The surface covered by this nanobody lay on a rhodanese-like domain-containing protein from Helicobacter mustelae. It comprised a helix bearing basic side chains and a tyrosine, together with neighbouring strand residues, including those near the target's N-terminus.

Target sequence: MQVKALSPSEFVFKISSLMVIDTRNRVSFLSRHIKDSLNLQNYNLILNILDKNKIFKPVCFVCFSSRNAKKAAYQFVSLNPSYQHAYTYYLESSIMELDGLVEFVEFHSTNDFSSTISPIPPPPYLCHLSNQTTESNRPH

Starting nanobody sequence: QVQLQESGGGLVQPGGSLRLSCAASGDISRLRNMGWYRQSPGKQRELVATIFSDGDTFHVYSVKGRFTISRENAKNAWYLQMNSLKPEDTGVYYCHAEDRSGRDSWGQGTQVTVSS

Modelled complex:
Amino acid sequence: MQVKALSPSEFVFKISSLMVIDTRNRVSFLSRHIKDSLNLQNYNLILNILDKNKIFKPVCFVCFSSRNAKKAAYQFVSLNPSYQHAYTYYLESSIMELDGLVEFVEFHSTNDFSSTISPIPPPPYLCHLSNQTTESNRPH
Amino acid sequence: QVQLQESGGGLVQPGGSLRLSCAASGDISRLRNMGWYRQSPGKQRELVATIFSDGDTFHVYSVKGRFTISRENAKNAWYLQMNSLKPEDTGVYYCHAEDRSGRDSWGQGTQVTVSS
Repeated sequence: MQVKALSPSEFVFKISSLMVIDTRNRVSFLSRHIKDSLNLQNYNLILNILDKNKIFKPVCFVCFSSRNAKKAAYQFVSLNPSYQHAYTYYLESSIMELDGLVEFVEFHSTNDFSSTISPIPPPPYLCHLSNQTTESNRPH
Repeated sequence: QVQLQESGGGLVQPGGSLRLSCAASGDISRLRNMGWYRQSPGKQRELVATIFSDGDTFHVYSVKGRFTISRENAKNAWYLQMNSLKPEDTGVYYCHAEDRSGRDSWGQGTQVTVSS
């Protein structure tokens, strides 16, 4: 079981065959994220969540920082030896470099960030902060 | 595609140390990553540690603090210093490299046995 990097163009080519895992904080995810991606930060529970939702695709990690997405992919592999796919992927760029290349779900707050706008499916997972995803790596 | 050869395996008592070496046939500064995997009897091959082209490293939780990956670009080699060895560390250790095209190269493996 190996970890593979994907350039933005390789990611665009493979996206339909991947389950995209977004490791950014929940505020960033709810504001704007790749369509059909999951906001998961508990690496021990990812396989259980995928199995319960009948998702049989290999995972690909994305974040504001490719370094954090890379670390997430390597941590996932080390914590989940029963993972059935040959590869775990990560995006070798910021998620922001995919702008205009893949479909995003966006929520706009004008002066009222309404929680009644909810096209995002309820996450089937526990949410936690990665110490490497948003605050410590923002100026990459 | 680089060719890889491991050395430095052997038999050691629990608490002992070993240093594994991987020699590459080509310039390792052009690789995306270099690493070590291991395979224990009756189990699948698993990641141990990786060093990336920028010098950043990753160690799996079971070896973090005991094992250290390092590299020497001038010698086209990388190493695994293994300290505080446990019987659970017994297995065949493979060096691995990924080039910038995503092609994998594997060594033949070196046996590490930690006797209890």

All structures and binding effects described here were inferred by computation, not observed in experiments. Numbering is sequential along each chain and follows no antibody scheme.

At the start, the binder's CDR2 loop lay against the helix, while CDR3 reached target Gln2 and Lys4. Each variant was made from, and compared with, the best binder so far, called the parent.

## Variant 1

Valine went in place of Phe58, which had rested against target Tyr74, Gln75 and Ser78, and serine in place of Asp104, which had bonded to target Gln2 and Lys4. The pair shifted predicted binding unfavorably. No reliable pose emerged, but reduced packing surface and a lost charge were both plausible causes.

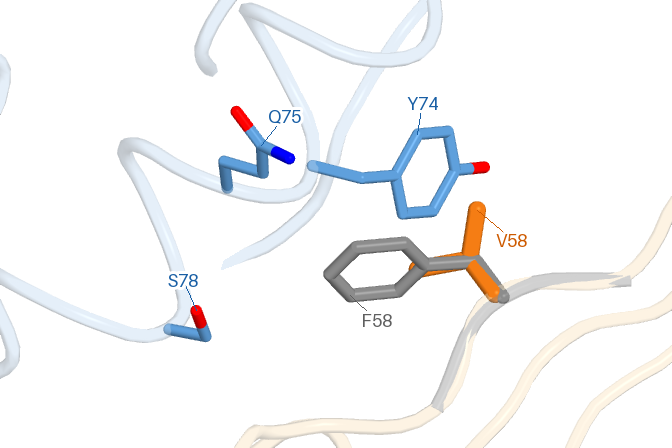
Valine (orange) in place of Phe58 (gray), overlaid on the parent's pose, with target Tyr74, Gln75 and Ser78 (blue). Only one of the repeated predictions is pictured each time, with dashes for its possible hydrogen bonds; some don't hold up in repeat predictions, and the text doesn't count them.

## Variant 2

In CDR2, tyrosine in place of Thr50 enlarged a residue touching target Tyr74, and serine in place of Asp56 removed the acid paired with target Arg67. This binder was predicted to grip far less firmly. Its placement was uncertain; crowding at the target tyrosine or loss of the salt bridge may have been responsible.

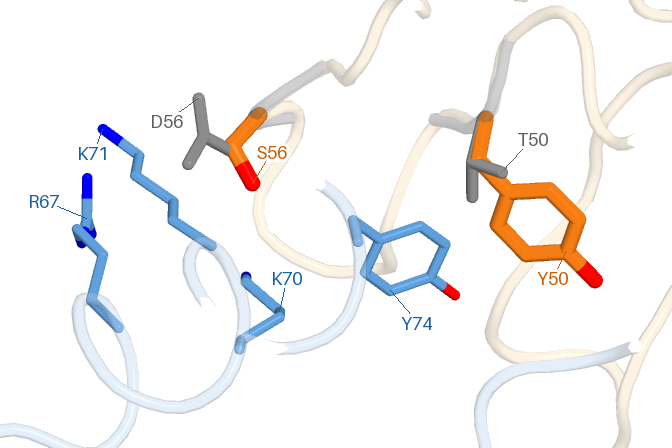
Tyrosine and serine in place of Thr50 and Asp56, overlaid near target Arg67 and Tyr74.

## Variant 3

CDR3 received aspartate in place of His96 and glutamate in place of Asp104. Both old residues had hydrogen-bonded to target Gln2, and Asp104 had also paired with target Lys4. The variant was predicted to bind far worse. It could not be positioned confidently, perhaps because polar bonds depend on reach as well as charge.

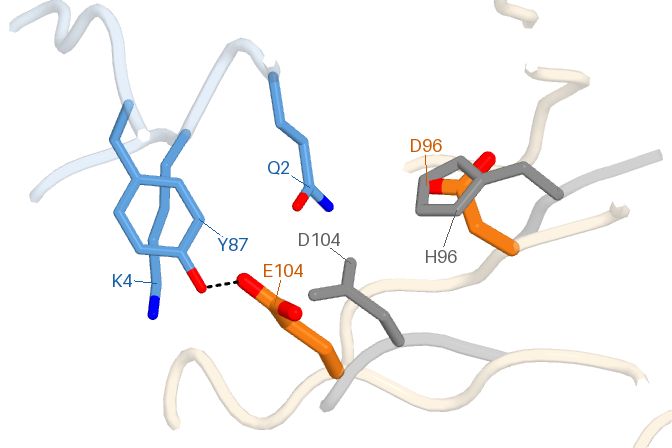
Aspartate and glutamate in place of His96 and Asp104, with target Gln2 and Lys4.

## Variant 4

Aspartate went in place of Phe58, the ring lying on the target helix, and asparagine in place of His96, a partner of target Gln2. The bottom line was much poorer predicted binding. The new contacts were unresolved, although pressing a carboxylate into a site suited to a nonpolar ring would probably be costly.

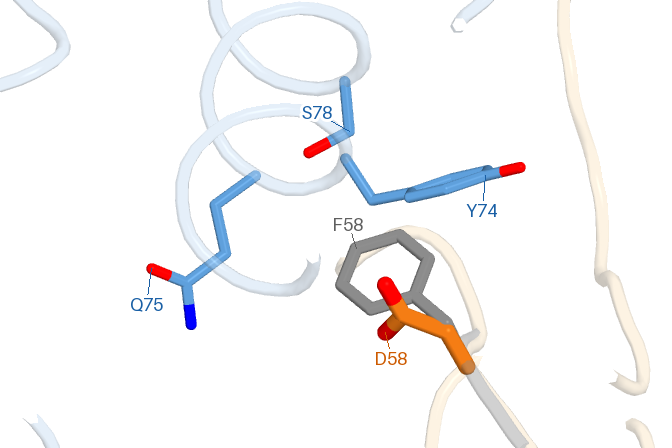
Aspartate in place of Phe58, overlaid near target Tyr74, Gln75 and Ser78.

## Variant 5

Threonine went in place of Met34, a CDR1 residue without lasting target contact, and glutamate in place of Asp56, the partner of target Arg67. The computed effect on binding was favorable, and this variant became the parent. Glu56 formed salt bridges with both Arg67 and Lys71 of the target, probably helped by its extra methylene. Thr34 made no steady contact, though it could have contributed indirectly.

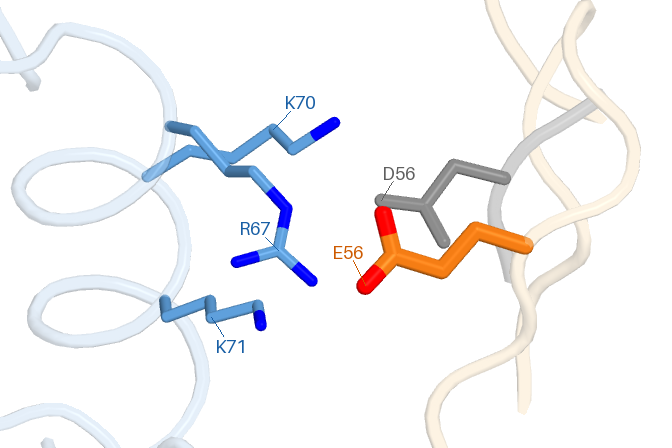
Glutamate in place of Asp56, with target Arg67, Lys70 and Lys71.

## Variant 6

Tyrosine in place of Phe52 and glycine in place of Phe58 altered the two CDR2 rings touching target Tyr74. Modelled binding shifted very unfavorably, with no dependable pose. Glycine removed a whole packing surface and may have loosened the backbone, while the effect of tyrosine's added hydroxyl could not be separated out.

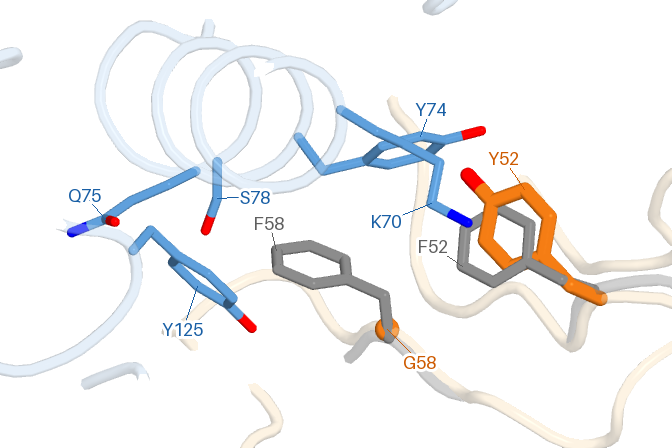
Tyrosine and glycine in place of Phe52 and Phe58, overlaid near target Lys70, Tyr74, Gln75 and Ser78.

## Variant 7

Phenylalanine went in place of Asn33, which had only grazed target Tyr74, and aspartate in place of Glu56, which had bridged target Arg67 and Lys71. The expected grip was far weaker, and the pose unclear. Aspartate had been compatible with the starting interface, so the bulky new CDR1 ring may have added to the cost of shortening the acid.

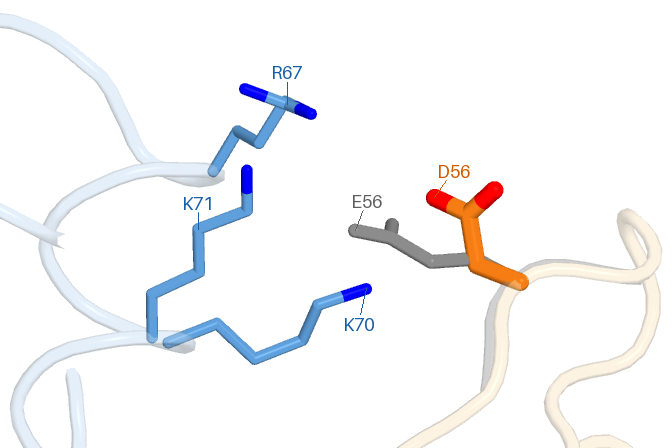
Aspartate in place of Glu56, overlaid near target Arg67, Lys70 and Lys71.

## Variant 8

Leucine went in place of Phe52, which had lain against target Lys70 and Tyr74, and phenylalanine in place of the doubly salt-bridged Glu56. In the model, this variant bound far worse.

Leu52 touched only target Lys70, while Phe56 met target Lys70, Lys71 and Tyr74. Binder Asn33 gained a hydrogen bond to target Tyr74, and binder Asp54 a salt bridge to target Lys70. These gains apparently could not repay the loss of the original ring and acid.

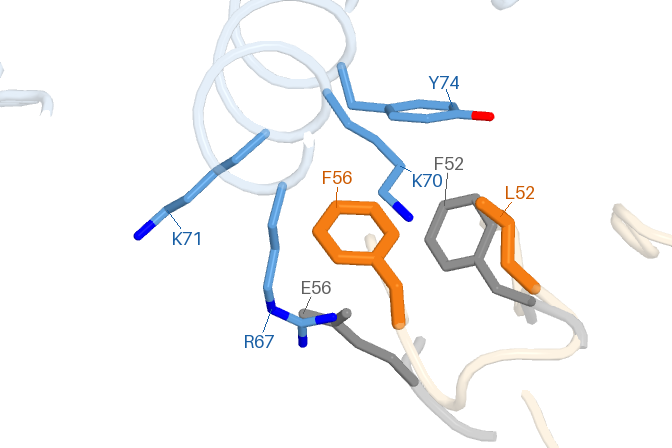
Leucine and phenylalanine in place of Phe52 and Glu56, with target Arg67, Lys70, Lys71 and Tyr74.

## Variant 9

Leucine went in place of Thr50, beside target Tyr74, and phenylalanine in place of His96, which had hydrogen-bonded to target Gln2. The upshot was much poorer computed binding. No trustworthy pose was found, but phenylalanine could not supply histidine's hydrogen bond, and leucine may have been too large.

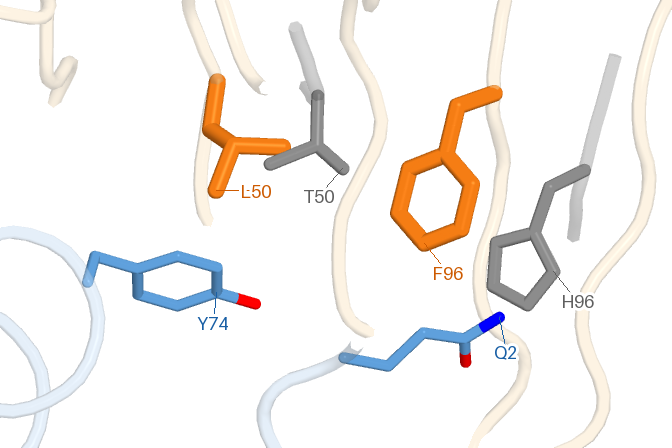
Leucine and phenylalanine in place of Thr50 and His96, with target Gln2 and Tyr74.

## Variant 10

Glutamate in place of Arg32 reversed a CDR1 charge that had paired with target Glu92. Glycine in place of Arg103 removed a CDR3 side chain with no steady target contact. The predicted effect was strongly favorable, and both substitutions were carried forward.

The binder shifted, and Glu32 settled against target Arg67 and Lys70, forming a salt bridge with the lysine. Binder Asn33 gained hydrogen bonds to target Lys70 and Tyr74, and framework Leu47 bonded backbone to backbone with target Met1. In exchange, binder Glu56 lost its bridge to target Arg67, and binder Phe58 and Val60 left target Ser78. Shedding two positive charges and adding an acid probably suited the basic helix, though neither substitution was tested alone.

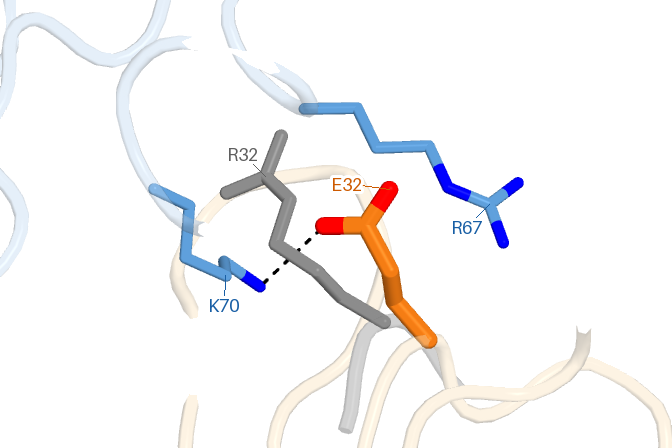
Glutamate in place of Arg32, with the earlier binder overlaid on the new pose near target Arg67 and Lys70.

## Variant 11

Glutamine in place of Glu32 neutralized a partner of target Lys70, and phenylalanine in place of Ser101 enlarged a CDR3 residue that had brushed target Glu92. Together they shifted predicted binding sharply for the worse. With the pose uncertain, either the missing charge or the added bulk could have been responsible.

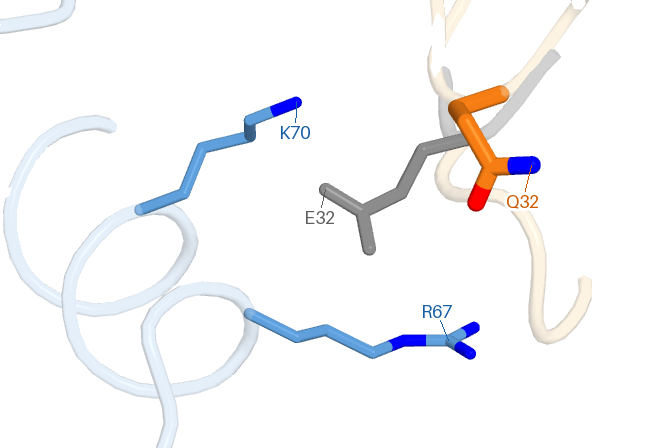
Glutamine in place of Glu32, overlaid near target Arg67 and Lys70.

## Variant 12

Tyrosine went in place of Asn33, which had hydrogen-bonded to target Lys70 and Tyr74, and methionine in place of Thr50, another neighbour of that target tyrosine. The modelled binder gripped far less firmly. It found no convincing pose, possibly because two larger side chains competed for limited room.

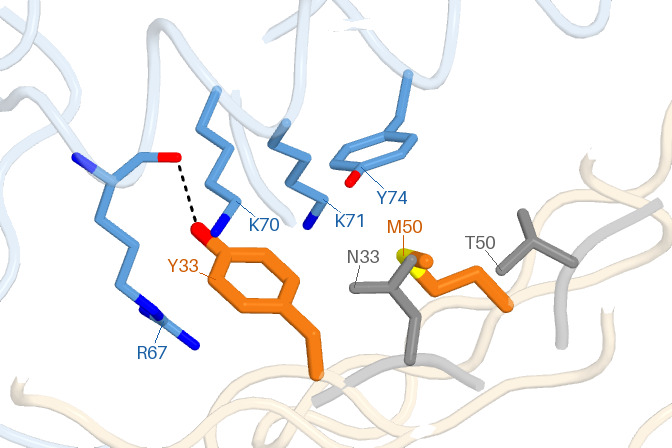
Tyrosine and methionine in place of Asn33 and Thr50, with target Lys70 and Tyr74.

## Variant 13

Asparagine went in place of Ser53, which had hydrogen-bonded to target Arg67, and methionine in place of Glu98. That CDR3 acid had paired with target Lys70, hydrogen-bonded to target Tyr74 and Tyr90, and leaned on Tyr74. The variant was predicted to bind better and became the parent.

Asn53 kept the bond to target Arg67, Met98 nestled against target Lys70, Tyr74 and Tyr90, and binder Asn33 gained packing against Tyr74. Two rings and a lysine's hydrocarbon stem may have suited flexible, nonpolar methionine better than an acid that had to shed water, although Asn53 could also have helped.

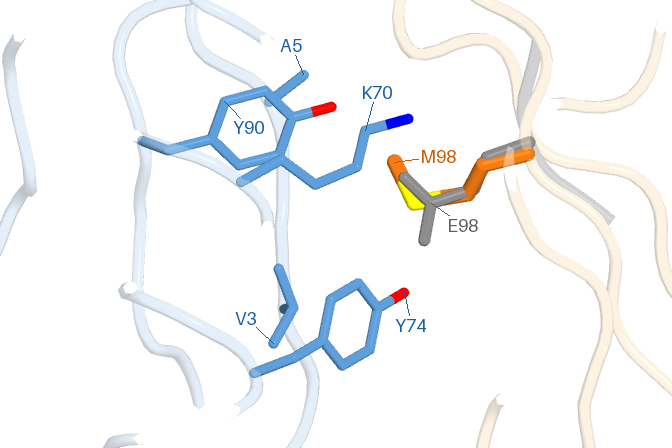
Methionine in place of Glu98, with target Lys70, Tyr74 and Tyr90.

## Variant 14

Proline went in place of Asp54, which had bridged target Arg67 and Lys71, and aspartate in place of Glu56, also paired with that lysine. The result was much poorer predicted binding. No pose was secure, but removing one acid and shortening another likely weakened the charge pairing, and proline may have distorted CDR2.

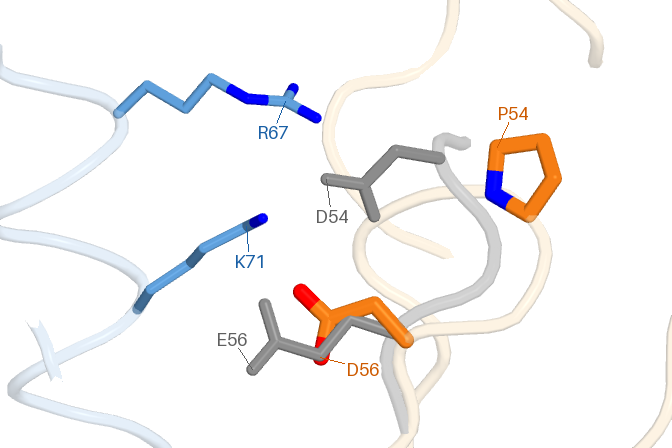
Proline and aspartate in place of Asp54 and Glu56, overlaid near target Arg67 and Lys71.

## Variant 15

Tyrosine went in place of Phe58, which had covered target Lys71, Tyr74 and Gln75, and leucine in place of Gly102, which had skimmed target Ala5, Tyr90 and Glu92. The computed effect was unfavorable.

Tyr58 kept the same partners, and Leu102 found no steady one. However, binder Met98 lost its packing against target Tyr74, and binder Asp99 lost its backbone hydrogen bond to target Lys70. This suggested that leucine had disturbed CDR3, without excluding a cost from the new hydroxyl.

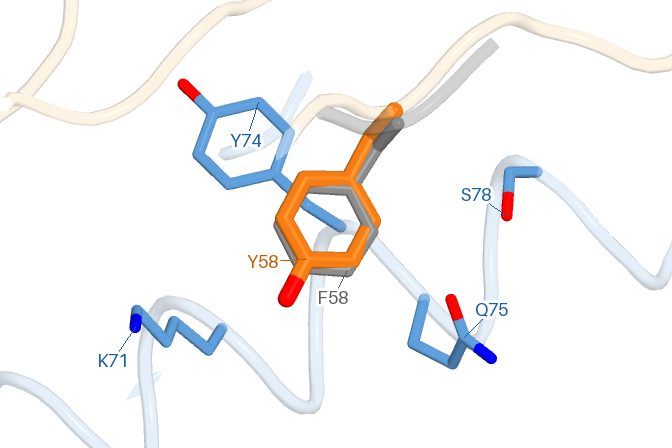
Tyrosine in place of Phe58, with target Lys71, Tyr74 and Gln75.

## Variant 16

Serine went in place of Glu32, by then bridging target Arg67 and Lys70, and glutamate in place of Met98, which had sat against target Lys70, Tyr74 and Tyr90. Expected binding shifted very unfavorably. Contacts could not be assigned, but lost salt bridges and lost nonpolar packing may both have mattered.

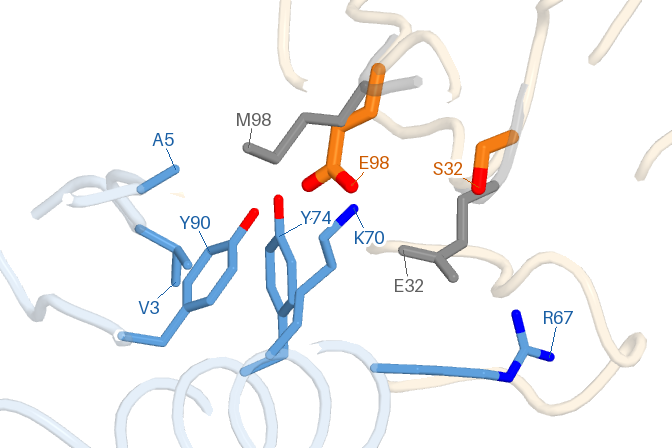
Serine and glutamate in place of Glu32 and Met98, overlaid near target Arg67, Lys70, Tyr74 and Tyr90.

## Variant 17

Tryptophan went in place of Thr50, against target Tyr74, and tyrosine in place of Arg100, which had scarcely reached target Glu92. The predicted grip was far weaker, with no settled pose. Crowding at position 50 would fit every larger residue tried there, although each came with a second substitution.

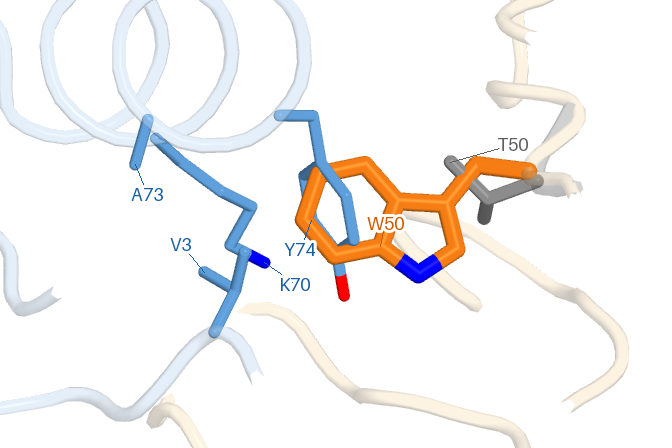
Tryptophan in place of Thr50, overlaid near target Val3, Lys70, Ala73 and Tyr74.

## Variant 18

Tyrosine in place of Phe52 and serine in place of Phe58 changed two rings that had both pressed against target Lys71 and Tyr74. This variant was computed to bind far worse. Its pose was unresolved, but as with other small residues at position 58, lost aromatic packing was a likely contributor.

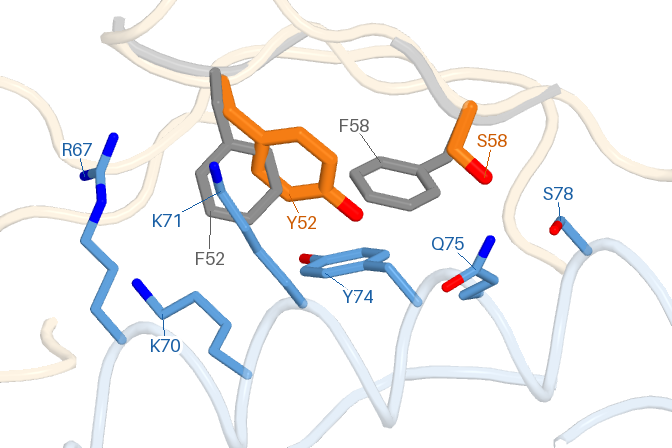
Tyrosine and serine in place of Phe52 and Phe58, overlaid near target Lys70, Lys71, Tyr74 and Gln75.

## What the predictions favored

The best design was variant 13, predicted to bind far better than the start. It carried Glu32, Thr34, Asn53, Glu56, Met98 and Gly103 as its substitutions.

Final nanobody sequence: QVQLQESGGGLVQPGGSLRLSCAASGDISRLENTGWYRQSPGKQRELVATIFNDGETFHVYSVKGRFTISRENAKNAWYLQMNSLKPEDTGVYYCHAMDRSGGDSWGQGTQVTVSS

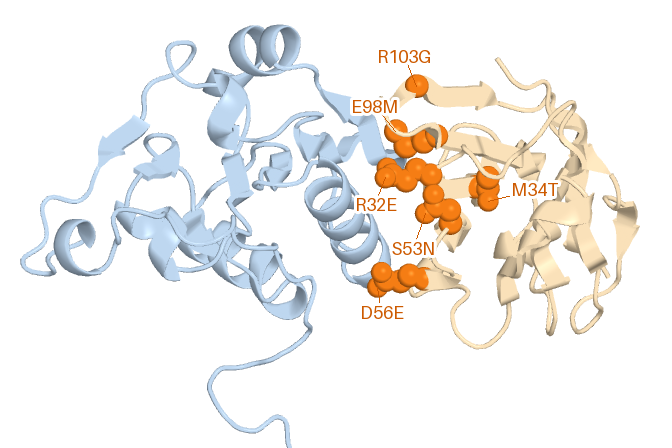
The final complex, with the target pale blue, the binder pale orange and side chains differing from the start as orange spheres.

The predictions favored a binder that met target Arg67, Lys70 and Lys71 with acids: glutamate at positions 32 and 56 and aspartate at 54, supported by hydrogen bonds from Asn33 and Asn53. Around target Tyr74, they favored phenylalanines at binder positions 52 and 58, a compact threonine at 50 and flexible, nonpolar methionine at 98. The framework held the target's N-terminus, with Tyr37 and Trp106 against target Gln2 and the backbones of Arg45 and Leu47 bonded to target Met1.

Because substitutions came in pairs, these individual preferences remained inferences. The changes to avoid appeared to be removing or shortening the helix-facing acids, giving up either phenylalanine, enlarging binder positions 33, 50 or 102, and replacing binder His96.